User: How does this starting nanobody sit on its target, a cupin type-2 domain-containing protein?

Target: MDKGFSKDLSELMQFPTEGIFSTVLAKDEGYNYTLMCLAAGTNIDEHTSTKTGVVQVLKGKGIFRLFDKDIEMKEGTFIFMPANAPHSLHADEDLAILLCLTK

Nanobody: EVQLVESGGGLVQPGGSLRLSCAASGRTLSTDAMAWYRQAPGKGRELVAGIISEKFLLVADSVKGRFTISRDNAKNTLYLQMNSLRPEDTAVYYCAAAKPGKYPGFGVDESDYDYWGQGTLVTVSS

Advisor: Numbering runs sequentially along each chain. The binder's CDR2 pairs with a target strand, with Lys55, Leu57 and Val59 making backbone hydrogen bonds along target Ile20, Ser22 and Val24. In CDR3, Phe106 occupies a largely hydrophobic pocket. Binder Lys55, Asp61 and Asp109 form salt bridges with target Glu18, Lys7 and Lys51, respectively. All structures and effects here are computed, not measured.

User: Binder Val108 in CDR3 touches target Asn32 and Thr34, and its backbone hydrogen-bonds to Asn32. Is the V108Y variant a better binder?

Advisor: No, it is predicted to be far poorer. No reliable binding arrangement emerges, perhaps because the rigid ring is too bulky here. The starting design remains the parent sequence, which is replaced only when a variant improves on it.

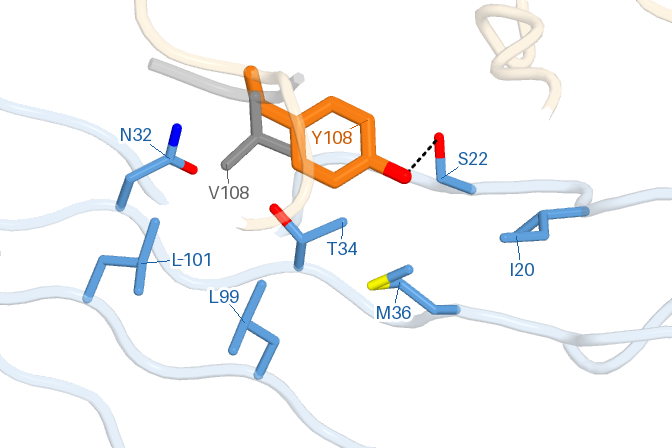
V108Y near target Asn32 and Thr34, with the old side chain gray, the new one orange and target residues blue. Dashes in these pictures mark polar contacts in a single prediction; the description keeps to bonds found in a majority of the models.

User: Binder Gly105 only grazes target Ile44 and His47. Would G105Q make the binder better?

Advisor: Probably not; predicted binding looks unchanged. Gln105 reaches target Ser49, and other CDR3 residues gain target Leu101 and Lys27, but binder Tyr103 loses target Ile44 and Asp45. The gains and losses may cancel.

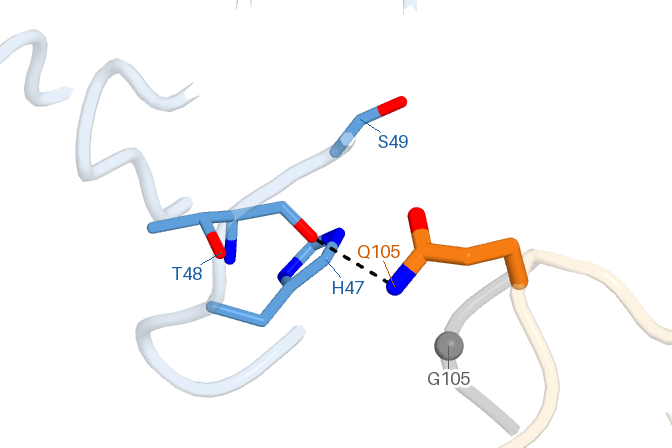
G105Q near target His47 and Ser49, with the old binder laid onto the new pose.

User: Summarise what G105I, at that same glycine, does to binding.

Advisor: Greatly reduced binding is predicted, with no dependable placement on the target. Since glutamine is tolerated, the trouble may be isoleucine's branching close to the loop backbone.

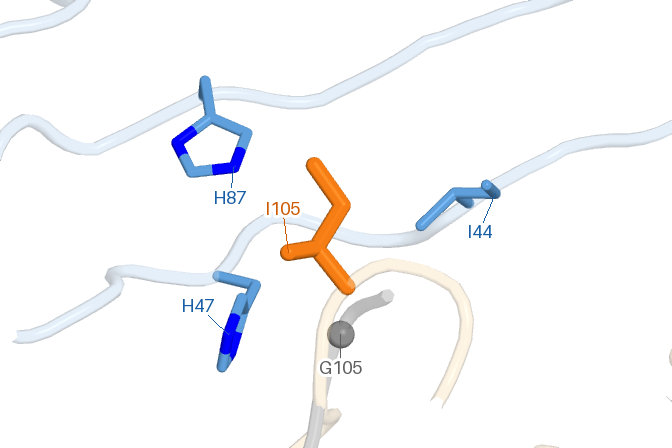
G105I beside target Ile44, His47 and His87.

User: Binder Lys55 lies against its salt-bridge partner, target Glu18, while binder Pro104 brushes target His47. Is K55I+P104Y better than the parent sequence?

Advisor: No, it is modelled as much poorer, and its position on the target is uncertain. Losing the charge pair or proline's restraint on the loop could each be responsible.

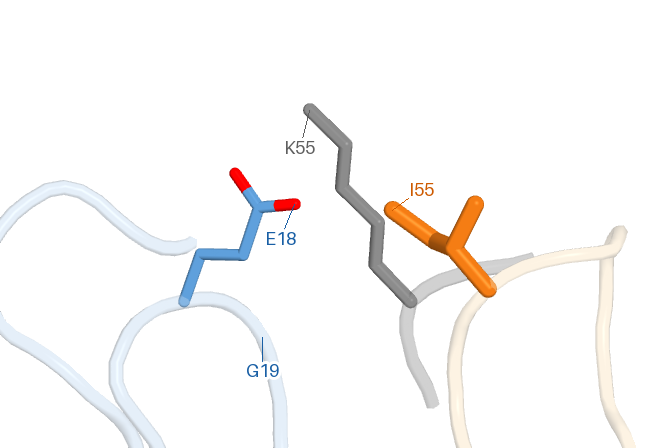
K55I near target Glu18 and Gly19, with the variant laid onto the earlier design's pose.

User: Would K55H+V59T help? It replaces that lysine and binder Val59, whose side chain rests on target Phe21.

Advisor: Probably not; the prediction is far worse, without a convincing complex. Histidine is shorter than lysine and mostly neutral, and threonine puts a hydroxyl beside an aromatic ring. Either might hurt.

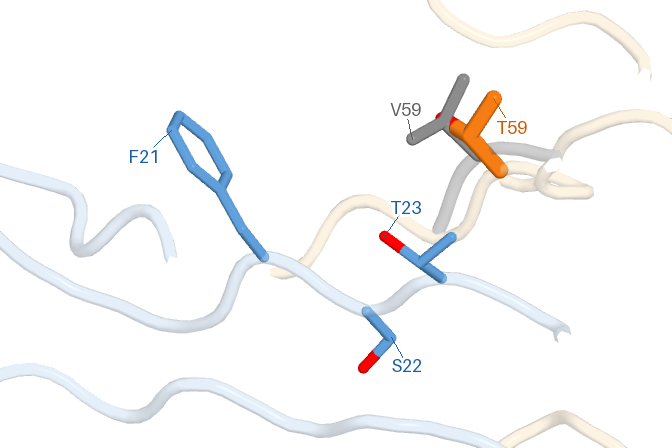
V59T beside target Phe21, Ser22 and Thr23.

User: Summarise the effect of K55Y alone, at the lysine facing target Glu18.

Advisor: Sharply reduced binding is expected, again with no trustworthy arrangement. Tyrosine cannot form the salt bridge, which suggests that lysine's charge and reach matter here.

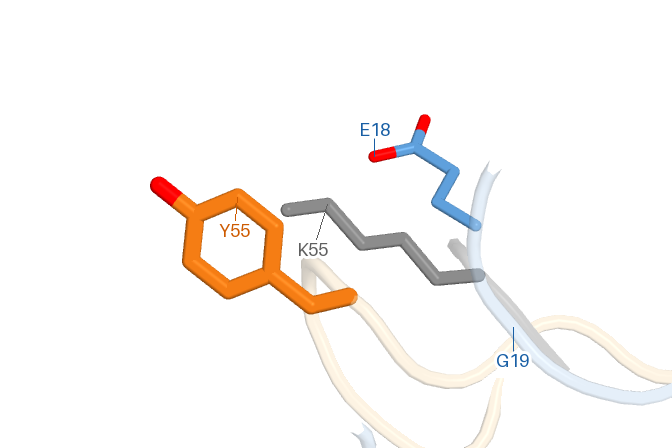
K55Y beside target Glu18 and Gly19.

User: Binder Phe106 sits among target Met36, Ile44, Met81, His87 and Leu99. Is the F106W version a better binder?

Advisor: Yes, it is predicted to be better, and it becomes the parent sequence. Trp106 keeps those neighbours, adds target His47, Leu89, Ile97 and Leu101, and hydrogen-bonds to His47 and His87. Binder Asp61 also settles against target Lys7. The larger ring probably fills the pocket more completely, while its NH suits the histidines in the lining.

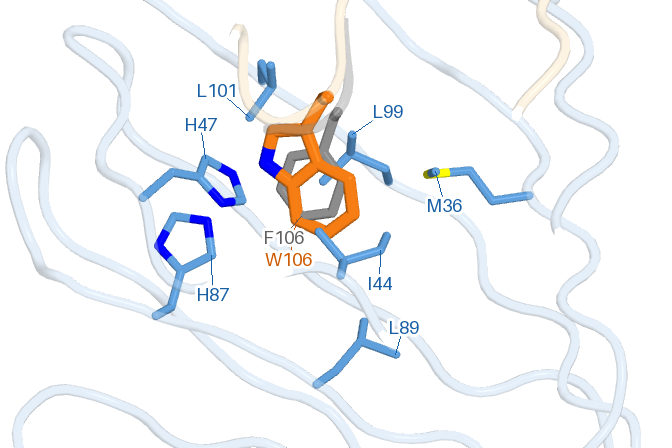
F106W among target Met36, His47, His87, Leu89 and Leu101.

User: Binder Lys55 still pairs with target Glu18, and binder Val108 now touches only target Asn32. Would K55V+V108L improve things?

Advisor: Probably not; computed binding looks far worse, and no clear docking position emerges. The changes are not separated here, but the result matches the other variants that remove Lys55.

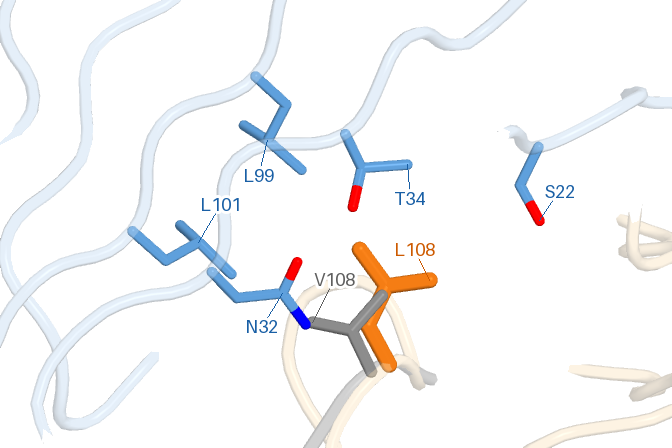
V108L near target Asn32, Thr34 and Leu101.

User: Binder Phe56 in CDR2 leans on target Ile20 and Met36. Summarise the consequence of F56W.

Advisor: Enhanced binding is predicted, so F56W joins F106W in the parent sequence. Trp56 retains both contacts, reaches target Ile44 and hydrogen-bonds to target Ser22, although binder Trp106 loses target Ile97. A broad ring with a hydrogen-bond donor seems to suit this hydrophobic patch edged by a serine.

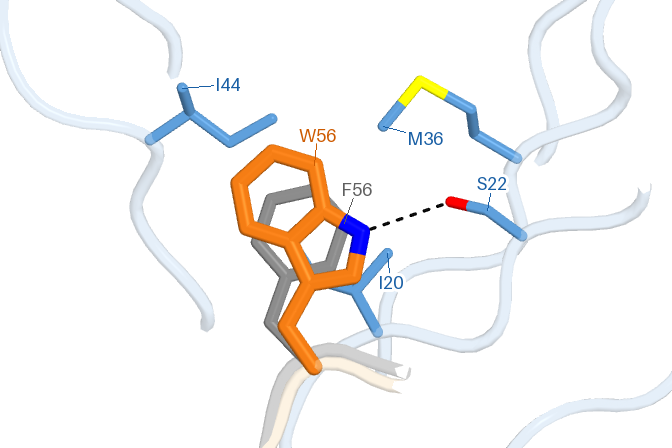
F56W among target Ile20, Ser22, Met36 and Ile44.

User: Binder Leu57 pairs with the target strand and touches its Phe21, while binder Gly105 skims target His47. Does L57V+G105A beat the parent sequence?

Advisor: No, it is predicted to be poorer. Val57 keeps the same partners. Ala105 meets target His47 and Ser49, with a backbone hydrogen bond to His47, but binder Tyr103 loses that histidine. The contacts do not clearly explain the decline.

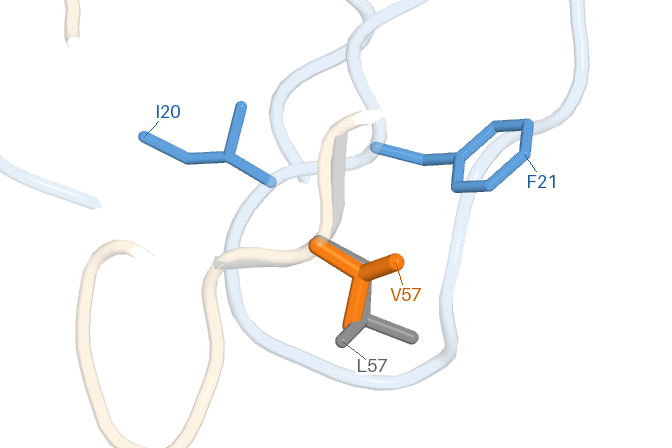
L57V beside target Ile20 and Phe21.

User: Would W56Y+V59Y be an improvement? Binder Trp56 spans target Ile20, Met36 and Ile44, and binder Val59 meets target Phe21.

Advisor: Probably not; the prediction looks worse. Tyr56 still hydrogen-bonds to target Ser22 but misses Ile44, while Tyr59 keeps valine's contacts. Elsewhere the binder gains target Thr23 and Ile97 contacts, and its Leu57 leaves target Phe21. The smaller ring at position 56 is a plausible cause.

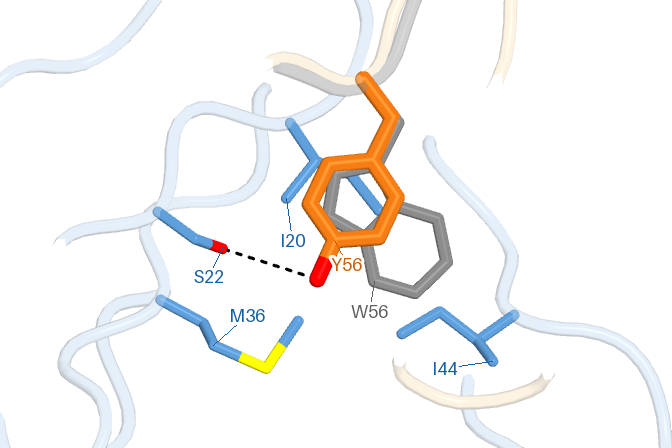
W56Y among target Ile20, Ser22, Met36 and Ile44.

User: Summarise the effect of V59L, at the valine that touches target Phe21 and pairs with the strand.

Advisor: Essentially unaltered binding is expected. Leu59 loses the Phe21 contact but keeps the backbone bonds to target Ser22 and Val24, which may matter more than the side chain.

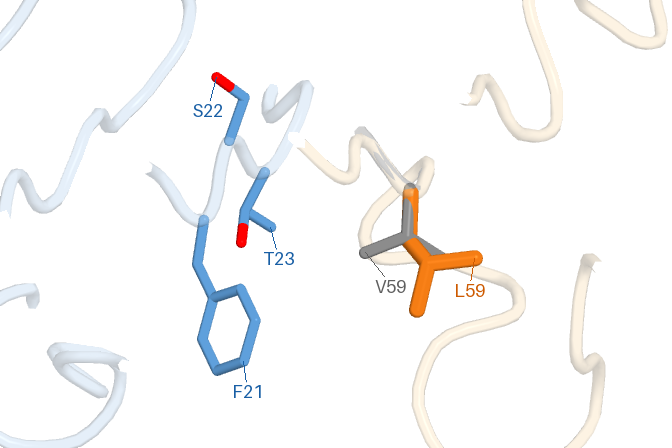
V59L beside target Phe21, Ser22 and Thr23.

User: At that same valine, is V59Y alone better than the parent sequence?

Advisor: No, they are predicted to be on par. Tyr59 preserves the strand pairing and the contact with target Phe21. This points to W56Y as the likelier liability in the earlier pair.

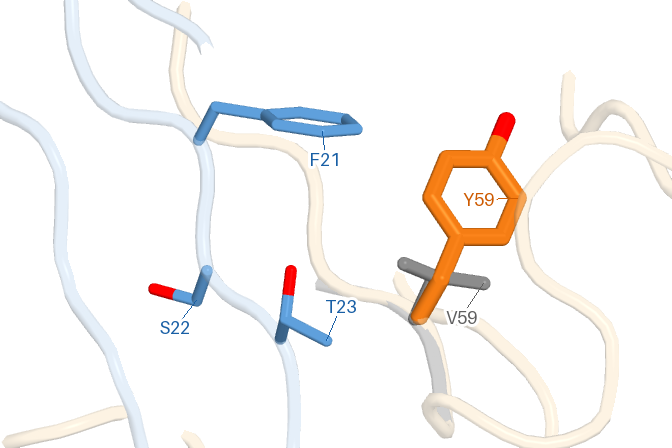
V59Y beside target Phe21, Ser22 and Thr23.

User: Would V108Q help, where binder Val108 rests against target Asn32?

Advisor: Probably not; modelled binding looks unchanged. Gln108 touches target Val24, Asn32 and Thr34 and hydrogen-bonds to the latter two. Those bonds may only repay the cost of taking the amide out of water.

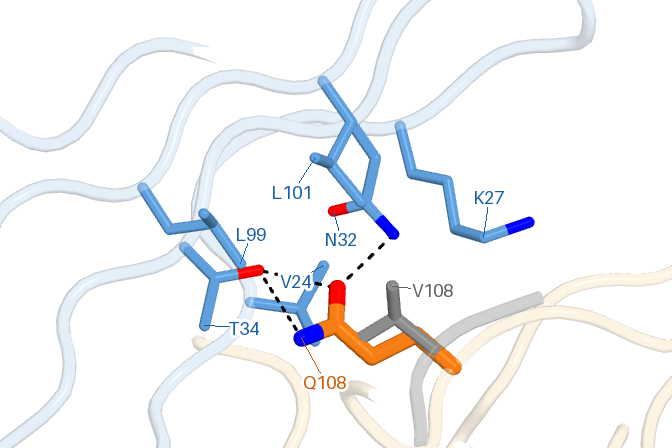
V108Q near target Val24, Asn32 and Thr34.

User: Binder Leu58 covers target Ser22 and Val24, and binder Tyr103 lies on target His47. Summarise the consequence of L58Y+Y103H.

Advisor: Greatly reduced binding is predicted. Tyr58 keeps Ser22 but loses Val24, binder Leu57 loses target Phe21, and His103 touches target Asp45 and His47. A ring at position 58 may disturb the fit along the strand, though neither change is isolated.

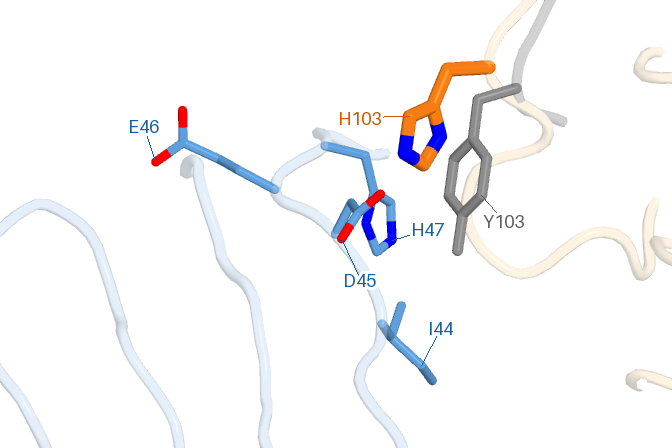
Y103H near target Asp45, Glu46 and His47.

User: Is L58F+V59I a better binder? It replaces that same leucine and the binder valine next to target Phe21.

Advisor: No, it is computed to be poorer. Ile59 retains valine's contacts, whereas Phe58 loses target Val24, as tyrosine does. Because position 59 tolerates other hydrophobic residues, suspicion falls on L58F.

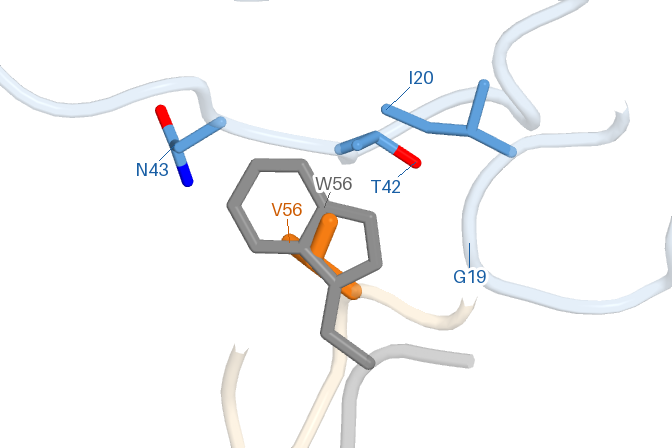
W56V near target Gly19 and Ile20, with the old binder laid onto the new pose.

User: That W56V change belongs ahead of L58F+V59I in the series. Would it help, given binder Trp56's contacts with target Ile20, Ser22, Met36 and Ile44?

Advisor: Probably not; predicted binding looks far worse. Val56 touches only Ile20, although binder Trp106 regains target Ile97. Valine is probably too small to cover the patch and has no side-chain donor for Ser22. Neither W56V nor L58F+V59I is carried forward.

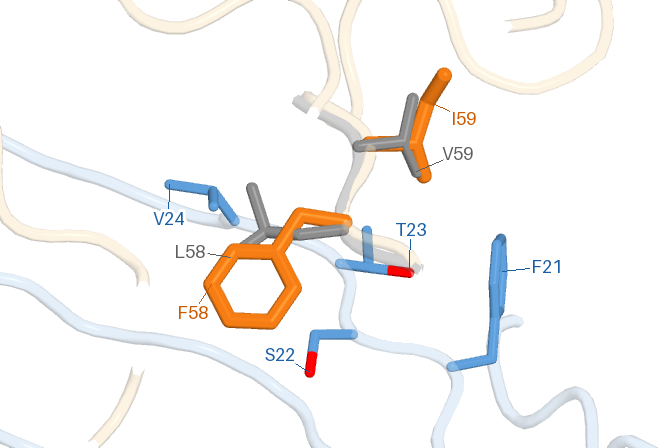
L58F+V59I beside target Phe21, Ser22, Thr23 and Val24.

User: Binder Tyr103 contacts target His47, and binder Val108 contacts target Asn32. Summarise the effect of Y103D+V108L.

Advisor: Enhanced binding is predicted, and both changes enter the parent sequence. Asp103 only brushes target Glu46 and His47, while Leu108 gives up Asn32 and makes a backbone hydrogen bond to target Lys27. Binder Asp109 gains a salt bridge to Lys27, and binder Lys64 and Trp106 reach target Thr23 and Ile97, respectively. CDR3 may be seated better, but neither change can be credited alone. Leu108's presence here also suggests that K55V is the problem in K55V+V108L.

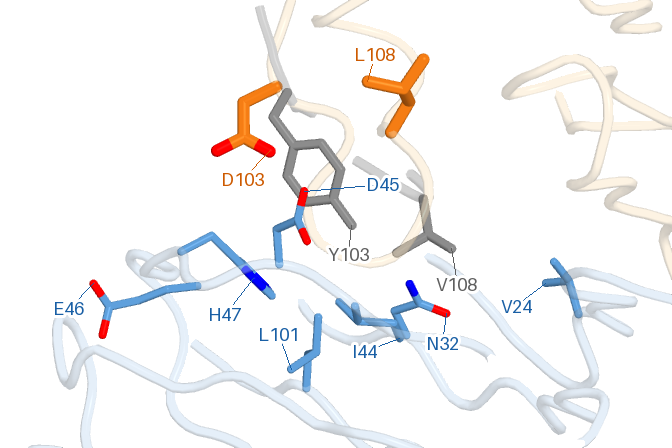
Y103D+V108L near target Val24, Asn32, Glu46 and His47.

User: Which design ranks highest overall?

Advisor: The one carrying F56W+Y103D+F106W+V108L. It is predicted to bind far better than the start, with a confidently modelled interface.

Sequence: EVQLVESGGGLVQPGGSLRLSCAASGRTLSTDAMAWYRQAPGKGRELVAGIISEKWLLVADSVKGRFTISRDNAKNTLYLQMNSLRPEDTAVYYCAAAKPGKDPGWGLDESDYDYWGQGTLVTVSS

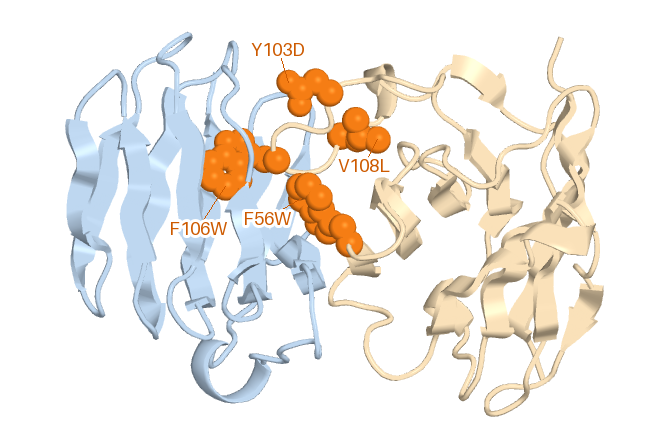
The final complex, with the target pale blue, the binder pale orange and side chains that differ from the start as orange spheres.

User: What does this target want from a binder?

Advisor: The predictions favor CDR2 backbone pairing along target Ile20 to Val24, supported by large aromatic side chains that can hydrogen-bond. Binder Trp106 fills the pocket containing target His47 and His87, and binder Trp56 covers target Ile20 and Met36 while bonding to Ser22.

They also favor complementary charges: binder Lys55 with target Glu18, binder Asp61 with target Lys7, and binder Asp109 with target Lys27 and Lys51. On the binder, Asp103 and Leu108 are favored as a pair, Leu57 and Leu58 are best retained, and position 59 accepts valine, leucine or tyrosine.

The predictions argue against replacing binder Lys55, shrinking Trp56, or placing isoleucine at 105 or tyrosine at 108. Aromatic rings at 58 also look unfavorable, though that evidence comes only from paired changes.